Antibody recognition of a cyanobacterial iron-sulfur protein

The target is a cyanobacterial protein containing a 2Fe-2S iron-sulfur cluster binding domain.

Target sequence: MKTYQIELLNRSQQVITVAEDQFILDGAEAVGLRLPVGCRYGACVTCAARLIVGEVAQPQAVALKPAQVALGYVLLCVAYPRADCQFEVGLESQKDLYVNPFKGSAGHLSSRIGASDGDSK

Its site consists mostly of loops and is engaged by an antibody Fv, whose heavy chain (HC) and light chain (LC) are each numbered sequentially.

Starting Fv: VH: DVQLVESGGGLVQPGGSRKLSCAASGFTFSDFIMHWVRQAPEMGLEWVAYIMQDGYGKYYGDTVKGRFTISRDNPKNTLFLQMTSLRSEDTAMYYCARLNILRDDFIPALDYWGQGTSVTVSS VL: NIMLTQSPSSLAVSAGERVTMSCKSTQSLFSSNYGKHFLAWYQQKPGQSPKLLIYWGSNRFSGVPDRFTGSGSGTDFTLTINSVQPEDLAVYYCHQGVQGTTFGGGTKLEIK

The predicted pose of the binder on its target:
């Protein structure tokens, strides 16, 4: 069974090992980390984190819009690792999830891995 | 038409085991999260477990965790509940239900339920 | 965990009357992502399985008569039946989808 190293950049760069068929959030909880969690089945964004480096599969992340995925958002509760990853996690990583392009800033979006930015509809 | 048909209930001794099945038809089974919900006689609804579309994510209510196992066979359109170490308080009607979170028909609720199968745990 | 408290536990009314029942949660059920509440209502008639009535707090499911109205926000939700019919005899359950899944204890509606 293939495993990957998942680094949590804003949790003292803690590294956890997560299997390719294990959700990243479940892996974090198994080592005692407490991260935001809601529905656990991809229909809410409470477990969202920002992928900085790496690759995931999250076909069940139905709450994420394409623009949010493009900004690097991942629902940890339904995401499988597909490479070693670096994440910014927690509520502080979610500030750009709800950026509305029509709310006074004309959609100040920064779509890239390694930046904190988001989109909403 | 969406149909969910549970089977496998019956009388079982305390400490015994039983495997319930739910046969699905009329929809793409592998697109849906599936739930088991139970109802003891003259009582309310109690969530038992759910399983993700691909069968890997499995989650259980506190009263059954460690004793029950949810699984699915997507090619056969079938949901299962393996029950072990049964107790009298597990006596209930067991329903399967689907959770609809399709992107183009998003109804975050248990939109269709089966008729239920009865499990009686009697000493 | 989010707990749902329904009230009253039972009530009896005459056909044609307006009925209101309550569901209260220990935490907000609002989703900023959708701008809606993760709250559903189910009807269970005697001897039958539950059927979905309302989702998103106020949206009627397909085939549900318009006399059924869901309302409320945050932690406080109401199911209203504007003119109760004899076939509305049932137990009504609320259900939340924000943190896992839980049901309220139910409200039993009887028709005099």
């Amino acid at each position: 069974m293939k495993t990957y190293q998942i680094e949590l950049l804003n949790r003292s760069q803690q590294v956890i090992t997560v299997a390719e068929d294990q959700f990243i959030l479940d892996g974090a909880e198994a080592v005692g980390l407490r991260l935001p969690v809601g529905c656990r089945y991809g229909a809410c964004v409470t477990c969202a984190a920002r992928l900085i480096v790496g690759e995931v599969a999250q076909p069940q992340a139905v709450a994420l819009k394409p623009a949010q995925v493009a900004l690097g958002y991942v629902l940890l509760c339904v995401a499988y690792p597909r490479a070693d990853c670096q994440f910014e996690v927690g509520l502080e990583s979610q500030k750009d999830l709800y950026v509305n392009p029509f709310k006074g800033s004309a959609g100040h979006l920064s779509s890239r891995i390694g930046a904190s930015d988001g989109d909403s509809k | 038409d969406v149909q969910l048909v549970e089977s496998g209930g019956g009388l079982v001794q305390p400490g015994g085991s039983r495997k319930l099945s739910c046969a699905a038809s009329g929809f793409t089974f592998s697109d849906f999260i599936m739930h088991w919900v139970r109802q003891a006689p003259e009582m309310g609804l109690e969530w038992v477990a759910y399983i993700m579309q691909d069968g890997y994510g499995k989650y259980y209510g506190d009263t059954v965790k460690g004793r029950f196992t949810i699984s699915r066979d997507n090619p056969k359109n079938t949901l299962f509940l393996q029950m072990t170490s049964l107790r009298s308080e597990d006596t209930a009607m067991y329903y399967c239900a689907r959770l609809n979170i399709l992107r183009d028909d998003f109804i975050p609720a248990l939109d269709y339920w089966g008729q239920g199968t009865s499990v009686t745990v009697s000493s | 965990n989010i707990m749902l408290t329904q009230s009253p536990s039972s009530l009896a009314v005459s056909a044609g009357e307006r009925v209101t029942m309550s569901c209260k949660s220990t935490q907000s059920l609002f989703s900023s992502n959708y701008g809606k509440h993760f709250l559903a209502w189910y009807q269970q008639k005697p001897g039958q399985s539950p059927k979905l009535l309302i989702y998103w707090g106020s949206n009627r499911f397909s085939g549900v008569p318009d006399r059924f109205t869901g309302s409320g926000s945050g932690t406080d939700f109401t199911l209203t039946i504007n003119s109760v019919q004899p076939e509305d005899l049932a137990v009504y359950y609320c259900h939340q989808g924000v943190q896992g899944t839980t049901f309220g204890g139910g409200t039993k509606l009887e028709i005099k």

At the outset, several HC side chains gather around target Y41, while others reach target D26, Q60 and Y80. The LC meets the target backbone at G38, C39, A43 and A63. All structures here are modeled, so every effect on binding should be read as a prediction, not a measurement. Each step mutates the reference, meaning the best design so far, and is compared with it.

Step 1. The mutations are I to V at HC position 101 and N to T at LC position 33. The isoleucine rests against target Y41, A43 and V62. The asparagine touches target V45 and Y98 and hydrogen-bonds to the A63 backbone. Computed binding goes down, and the reference stands. The Fv cannot be placed reliably, so its new contacts are unknown. Reduced reach at either position may be responsible.

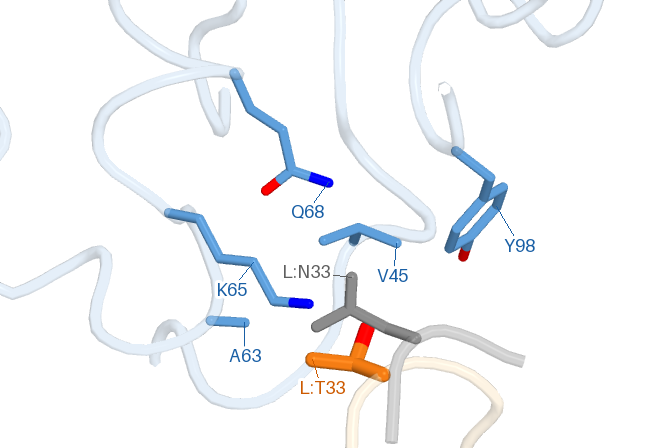
N to T at LC position 33, with the old side chain in gray, the new one in orange and target V45, A63, K65, Q68 and Y98 in blue. Throughout, dashed lines are the polar contacts of just the one model drawn; some don't hold up in repeat predictions, and the text doesn't count them.

Step 2. This step combines N to Q at LC position 33 with V to T at LC position 98. The asparagine contacts target V45, A63 and Y98, and the valine shares a backbone hydrogen bond with target C39. The variant is a better predicted binder and becomes the reference. Glutamine preserves the asparagine's contacts and adds a hydrogen bond to target Q68, while threonine keeps the bond to C39. LC Q99 gains a bond to the target V37 backbone, and LC G100 loses its bond to target G38. Glutamine's extra length plausibly helps, but neither mutation is tested alone.

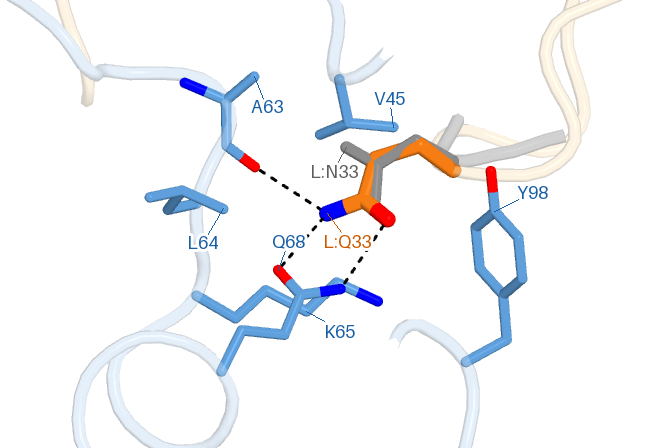
N to Q at LC position 33, with target V45, A63, Q68 and Y98.

Step 3. The HC receives D to S at position 54 and R to E at position 103. The aspartate hydrogen-bonds to target Q60 and Y80, and the arginine lies against target V62. The pair underperforms in silico and is dropped. The Fv docks differently: serine bonds to target D96, while glutamate forms a salt bridge with target K65 and contacts N100, P101 and F102. These interactions apparently do not make up for leaving the original arrangement.

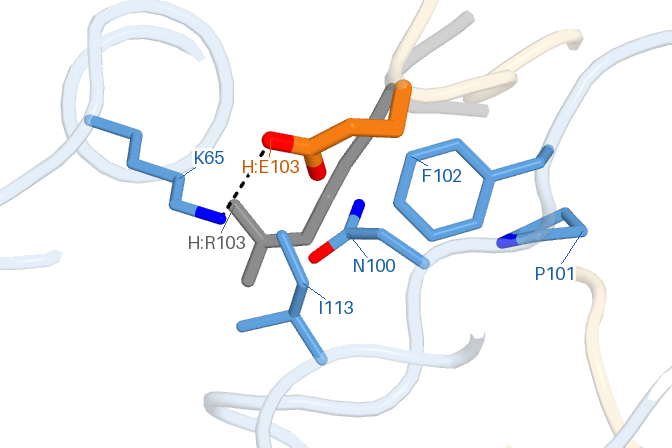
R to E at HC position 103, with the old binder laid onto the new pose beside target K65, N100, P101 and F102.

Step 4. Here Q to K at HC position 53 accompanies G to I at LC position 97. The glutamine only grazes target Q60, and the glycine backbone hydrogen-bonds to target Y41. Computed binding goes up, and both mutations are carried forward. The lysine bonds to Q60 through its backbone, while the isoleucine and HC H35 pack against Y41. Elsewhere, hydrogen bonds from HC Y59 to target D26 and LC G100 to target G38 are gained, and those from HC Y50 to target C39 and LC Y34 to target A43 are lost. Fuller enclosure of the Y41 ring is a likely benefit, though either mutation could account for the gain.

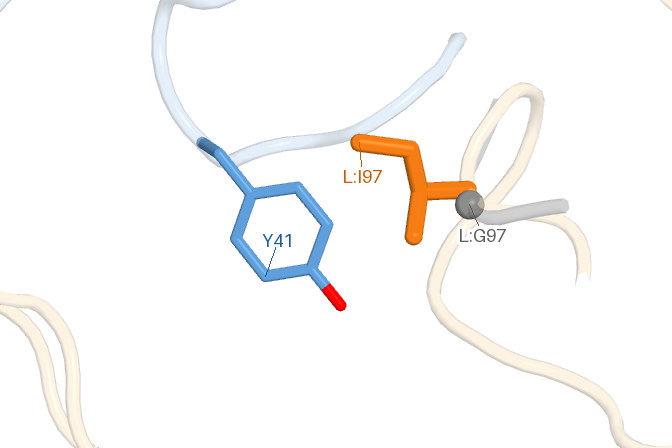
G to I at LC position 97, with target Y41.

Step 5. The sole mutation is S to A at LC position 31, where serine makes no lasting contact with the target. The variant outperforms the reference in silico and replaces it. Alanine has no steady contact either, but LC Y34 now packs against target A43 and recovers the bond to its backbone, while LC G100 lets go of target G38. The effect is probably indirect, perhaps through the shape of the loop carrying LC Y34.

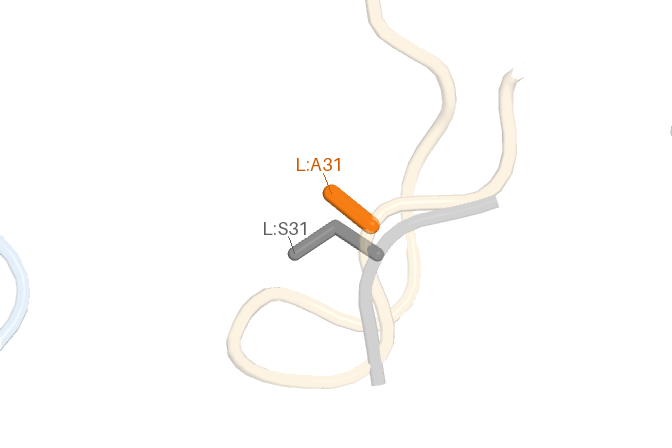
S to A at LC position 31, with no target residue near enough to be drawn.

Step 6. The HC takes Y to F at position 59 and L to Q at position 99. The tyrosine touches and hydrogen-bonds to target D26, and the leucine lies against target Y41. This design is expected to be a much weaker binder and is set aside. No dependable model of the complex emerges. Phenylalanine lacks the hydroxyl that suits a carboxylate, and glutamine brings a polar amide to a nonpolar contact, so either could be costly.

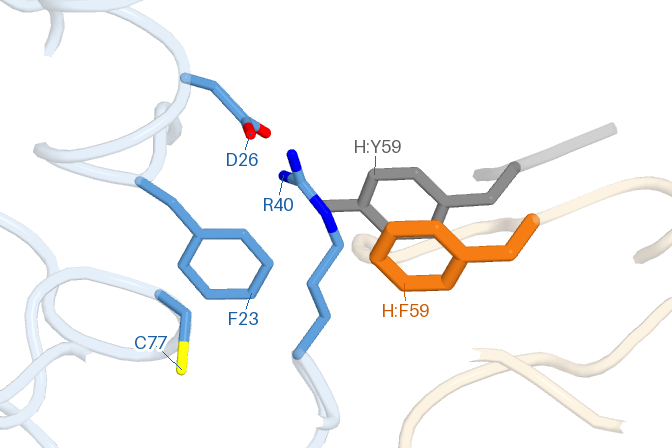
Y to F at HC position 59, with target F23, D26, R40 and C77.

Step 7. In the LC, F to W at position 38 is paired with T to V at position 98, a return to the starting residue. The phenylalanine touches target A43 and C44, and the threonine bonds backbone to backbone with target C39. The result is a poorer predicted binder, leaving the reference in place. Tryptophan extends the packing to C39 and valine keeps the backbone bond, but LC G100 loses a hydrogen bond to target Y41. The larger ring may disturb its neighbors, or threonine may contribute something valine cannot, which would also fit step 2.

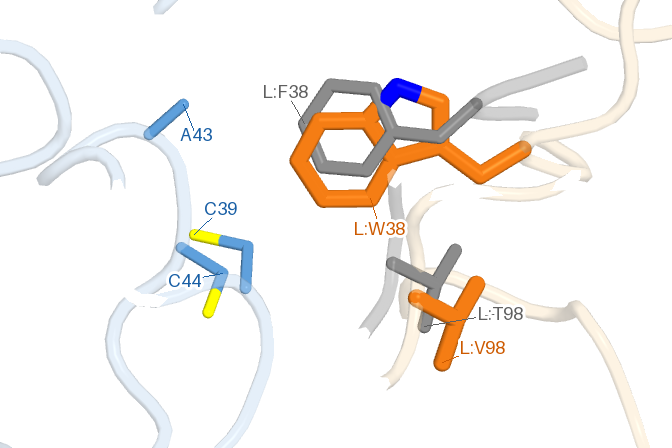
F to W at LC position 38 and T to V at LC position 98, with target C39, A43 and C44.

Step 8. The mutation D to S at HC position 54 now comes alone, replacing the hydrogen-bond partner of target Q60 and Y80. Computed binding goes down sharply, so aspartate stays. Serine merely brushes Y80, HC K53 loses its backbone bond to Q60, and HC Y56 shifts from target D21 to Q22 and F23. The carboxylate seems to anchor this loop by accepting hydrogen bonds that a short hydroxyl side chain cannot reproduce.

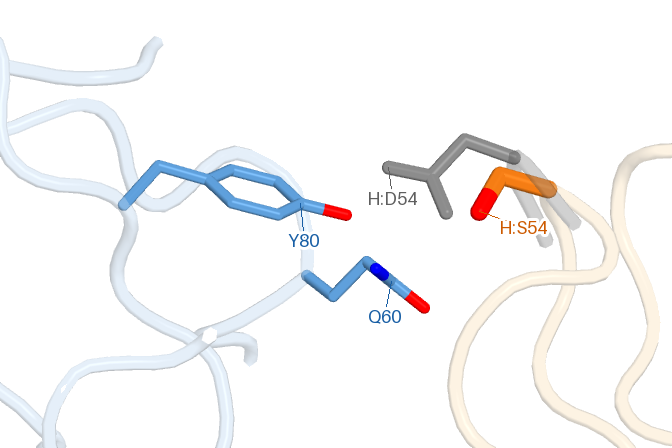
D to S at HC position 54, with target Q60 and Y80.

Step 9. Next is Y to S at HC position 59, where the tyrosine leans on and hydrogen-bonds to target D26. The variant underperforms in silico and is not kept. Serine makes no persistent target contact, although LC G100 regains its bond to target G38. The side chain is probably too short to bring its hydroxyl to D26.

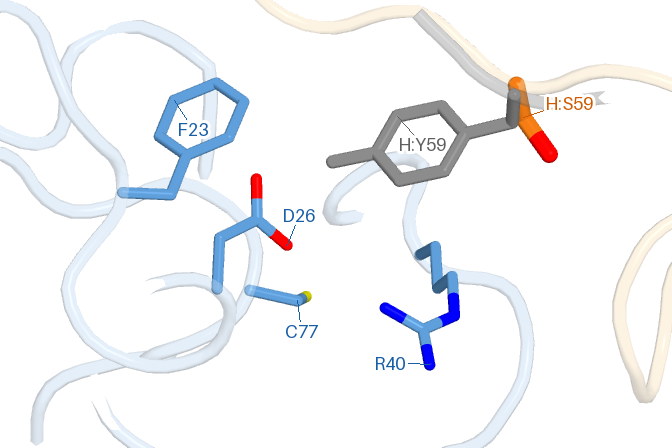
Y to S at HC position 59, with target F23, D26, R40 and C77.

Step 10. The mutation Y to A at HC position 50 replaces a ring that sits against target Y41. The design is expected to be a weaker binder, and the reference is unchanged. Alanine still touches Y41, which exchanges its hydrogen bond with LC G100 for one with LC T101. HC Y59 also loses its bond to target D26, suggesting that the original ring helps organize neighboring contacts.

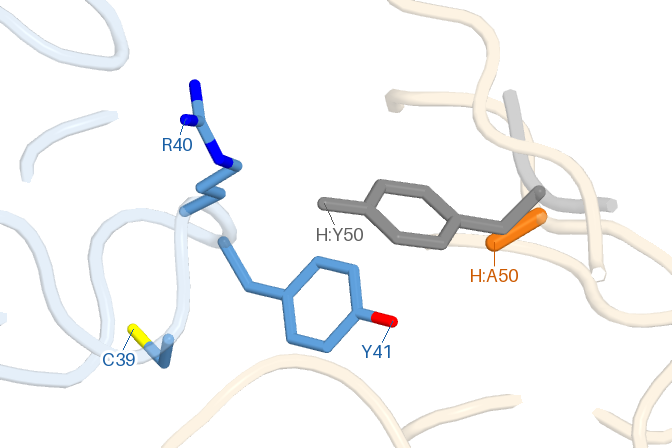
Y to A at HC position 50, with target C39, R40 and Y41.

Step 11. With Y to L at HC position 59, the tyrosine that engages target D26 gives way to an aliphatic residue. A far poorer predicted binder results, and tyrosine is retained. Leucine rests on target R40 instead, while HC Y56 parts from target D21 and HC F106 from target A43. Like serine, leucine forfeits the D26 bond. Its greater cost may come from branched, nonpolar bulk fitting badly beside charged residues.

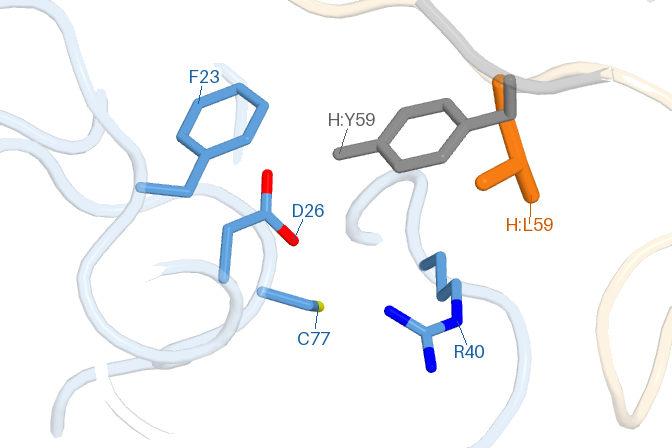
Y to L at HC position 59, with target F23, D26, R40 and C77.

Step 12. The HC mutations are I to V at position 33 and G to R at position 57. The isoleucine packs against target Y41, and the glycine scarcely reaches target F23. The combination underperforms in silico by a wide margin and is discarded. Valine still meets Y41, and arginine packs against F23 and forms a salt bridge with target D26. These contacts do not explain the decline, which cannot be assigned to either mutation.

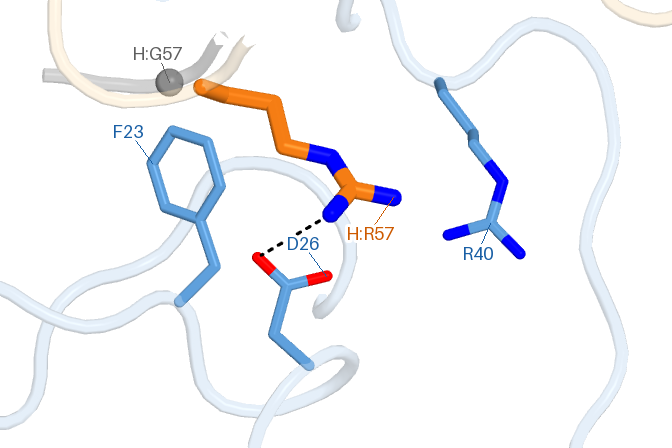
G to R at HC position 57, with target F23, D26 and R40.

Step 13. The mutation is Y to T at LC position 34. The tyrosine lies against target A43 and A63 and hydrogen-bonds to the A43 backbone. Computed binding goes down steeply, and the reference holds. Threonine touches only target I113, so it probably lacks the length and flat surface needed to engage the alanines.

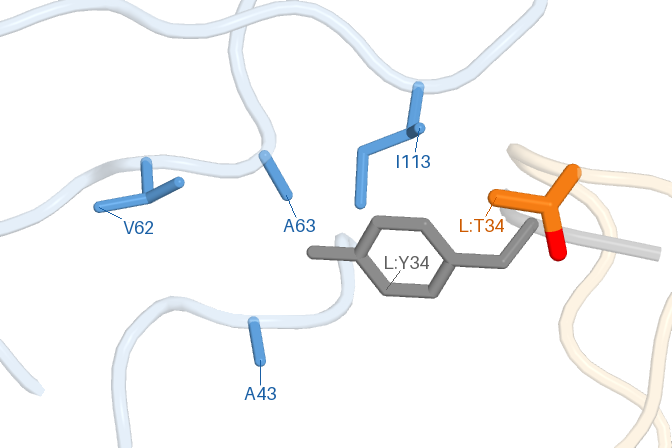
Y to T at LC position 34, with target A43, V62, A63 and I113.

Step 14. This step makes Y to L at HC position 50, again replacing an aromatic neighbor of target Y41. The variant is expected to be a far weaker binder and is not adopted. Leucine still packs against Y41, so the contacts leave the loss unexplained. Since alanine costs less, shape may matter more here than hydrophobic bulk.

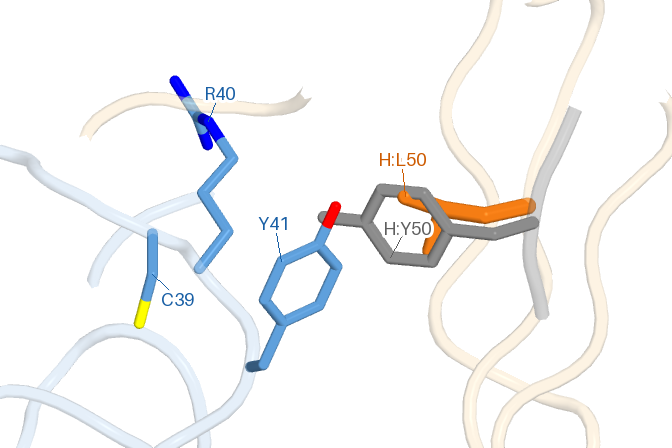
Y to L at HC position 50, with target C39, R40 and Y41.

Step 15. The mutation Y to W at LC position 34 enlarges the ring that contacts target A43 and A63. Computed binding is about the same, and the reference keeps its tyrosine. Tryptophan preserves the bond to the A43 backbone and the packing against A63, though not against A43. Together with step 13, this suggests that the position suits a large aromatic side chain bearing a hydrogen-bond donor.

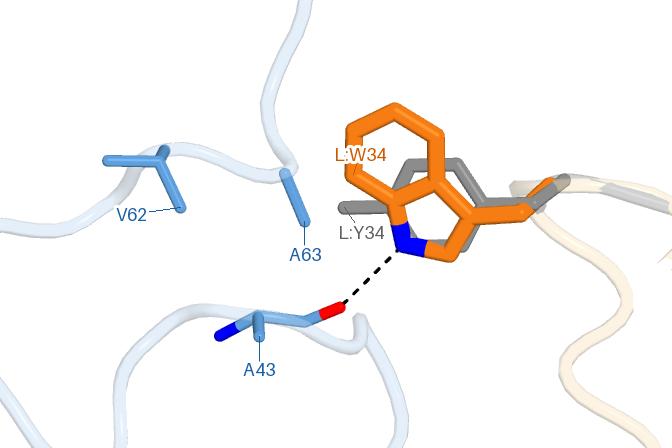
Y to W at LC position 34, with target A43, V62 and A63.

The best design overall is the reference established in step 5. It carries Q to K at HC position 53 and, in the LC, S to A at position 31, N to Q at position 33, G to I at position 97 and V to T at position 98. It is a far better predicted binder than the starting Fv, and its interface is modeled with confidence.

Final Fv: VH: DVQLVESGGGLVQPGGSRKLSCAASGFTFSDFIMHWVRQAPEMGLEWVAYIMKDGYGKYYGDTVKGRFTISRDNPKNTLFLQMTSLRSEDTAMYYCARLNILRDDFIPALDYWGQGTSVTVSS VL: NIMLTQSPSSLAVSAGERVTMSCKSTQSLFASQYGKHFLAWYQQKPGQSPKLLIYWGSNRFSGVPDRFTGSGSGTDFTLTINSVQPEDLAVYYCHQITQGTTFGGGTKLEIK

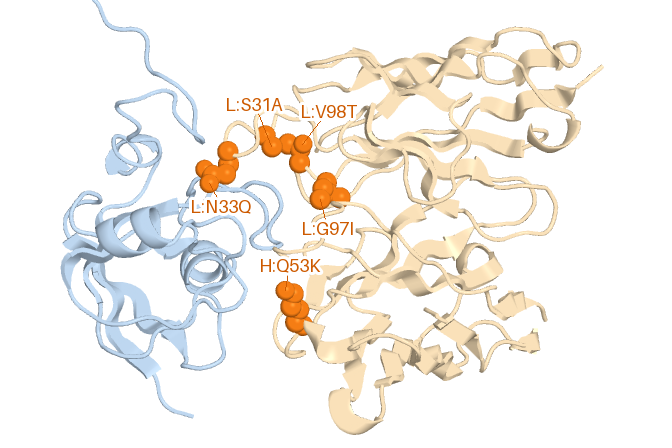
The whole final complex, with the target in pale blue, the binder in pale orange and the side chains that differ from the start as orange spheres.

For this target, the predictions favor a largely nonpolar enclosure around its Y41, formed by HC I33, H35, Y50, M52, L99 and I101 together with LC I97. Around that center they favor well-placed polar groups: aspartate at HC position 54 for target Q60 and Y80, tyrosine at HC position 59 for target D26, and tyrosine or tryptophan at LC position 34 for the target A43 backbone. Alanine is preferred to serine at LC position 31, just outside the contact surface. LC Q33 against target V45 and Y98, LC T98 at target C39, HC K53 at target Q60 and LC I97 are supported only as members of pairs.

The predictions argue against small or aliphatic replacements for the tyrosines at HC positions 50 and 59, against threonine at LC position 34 and against serine at HC position 54. They also caution against judging a design by an added salt bridge or a wider patch of packing, since both appear in variants whose computed binding goes down.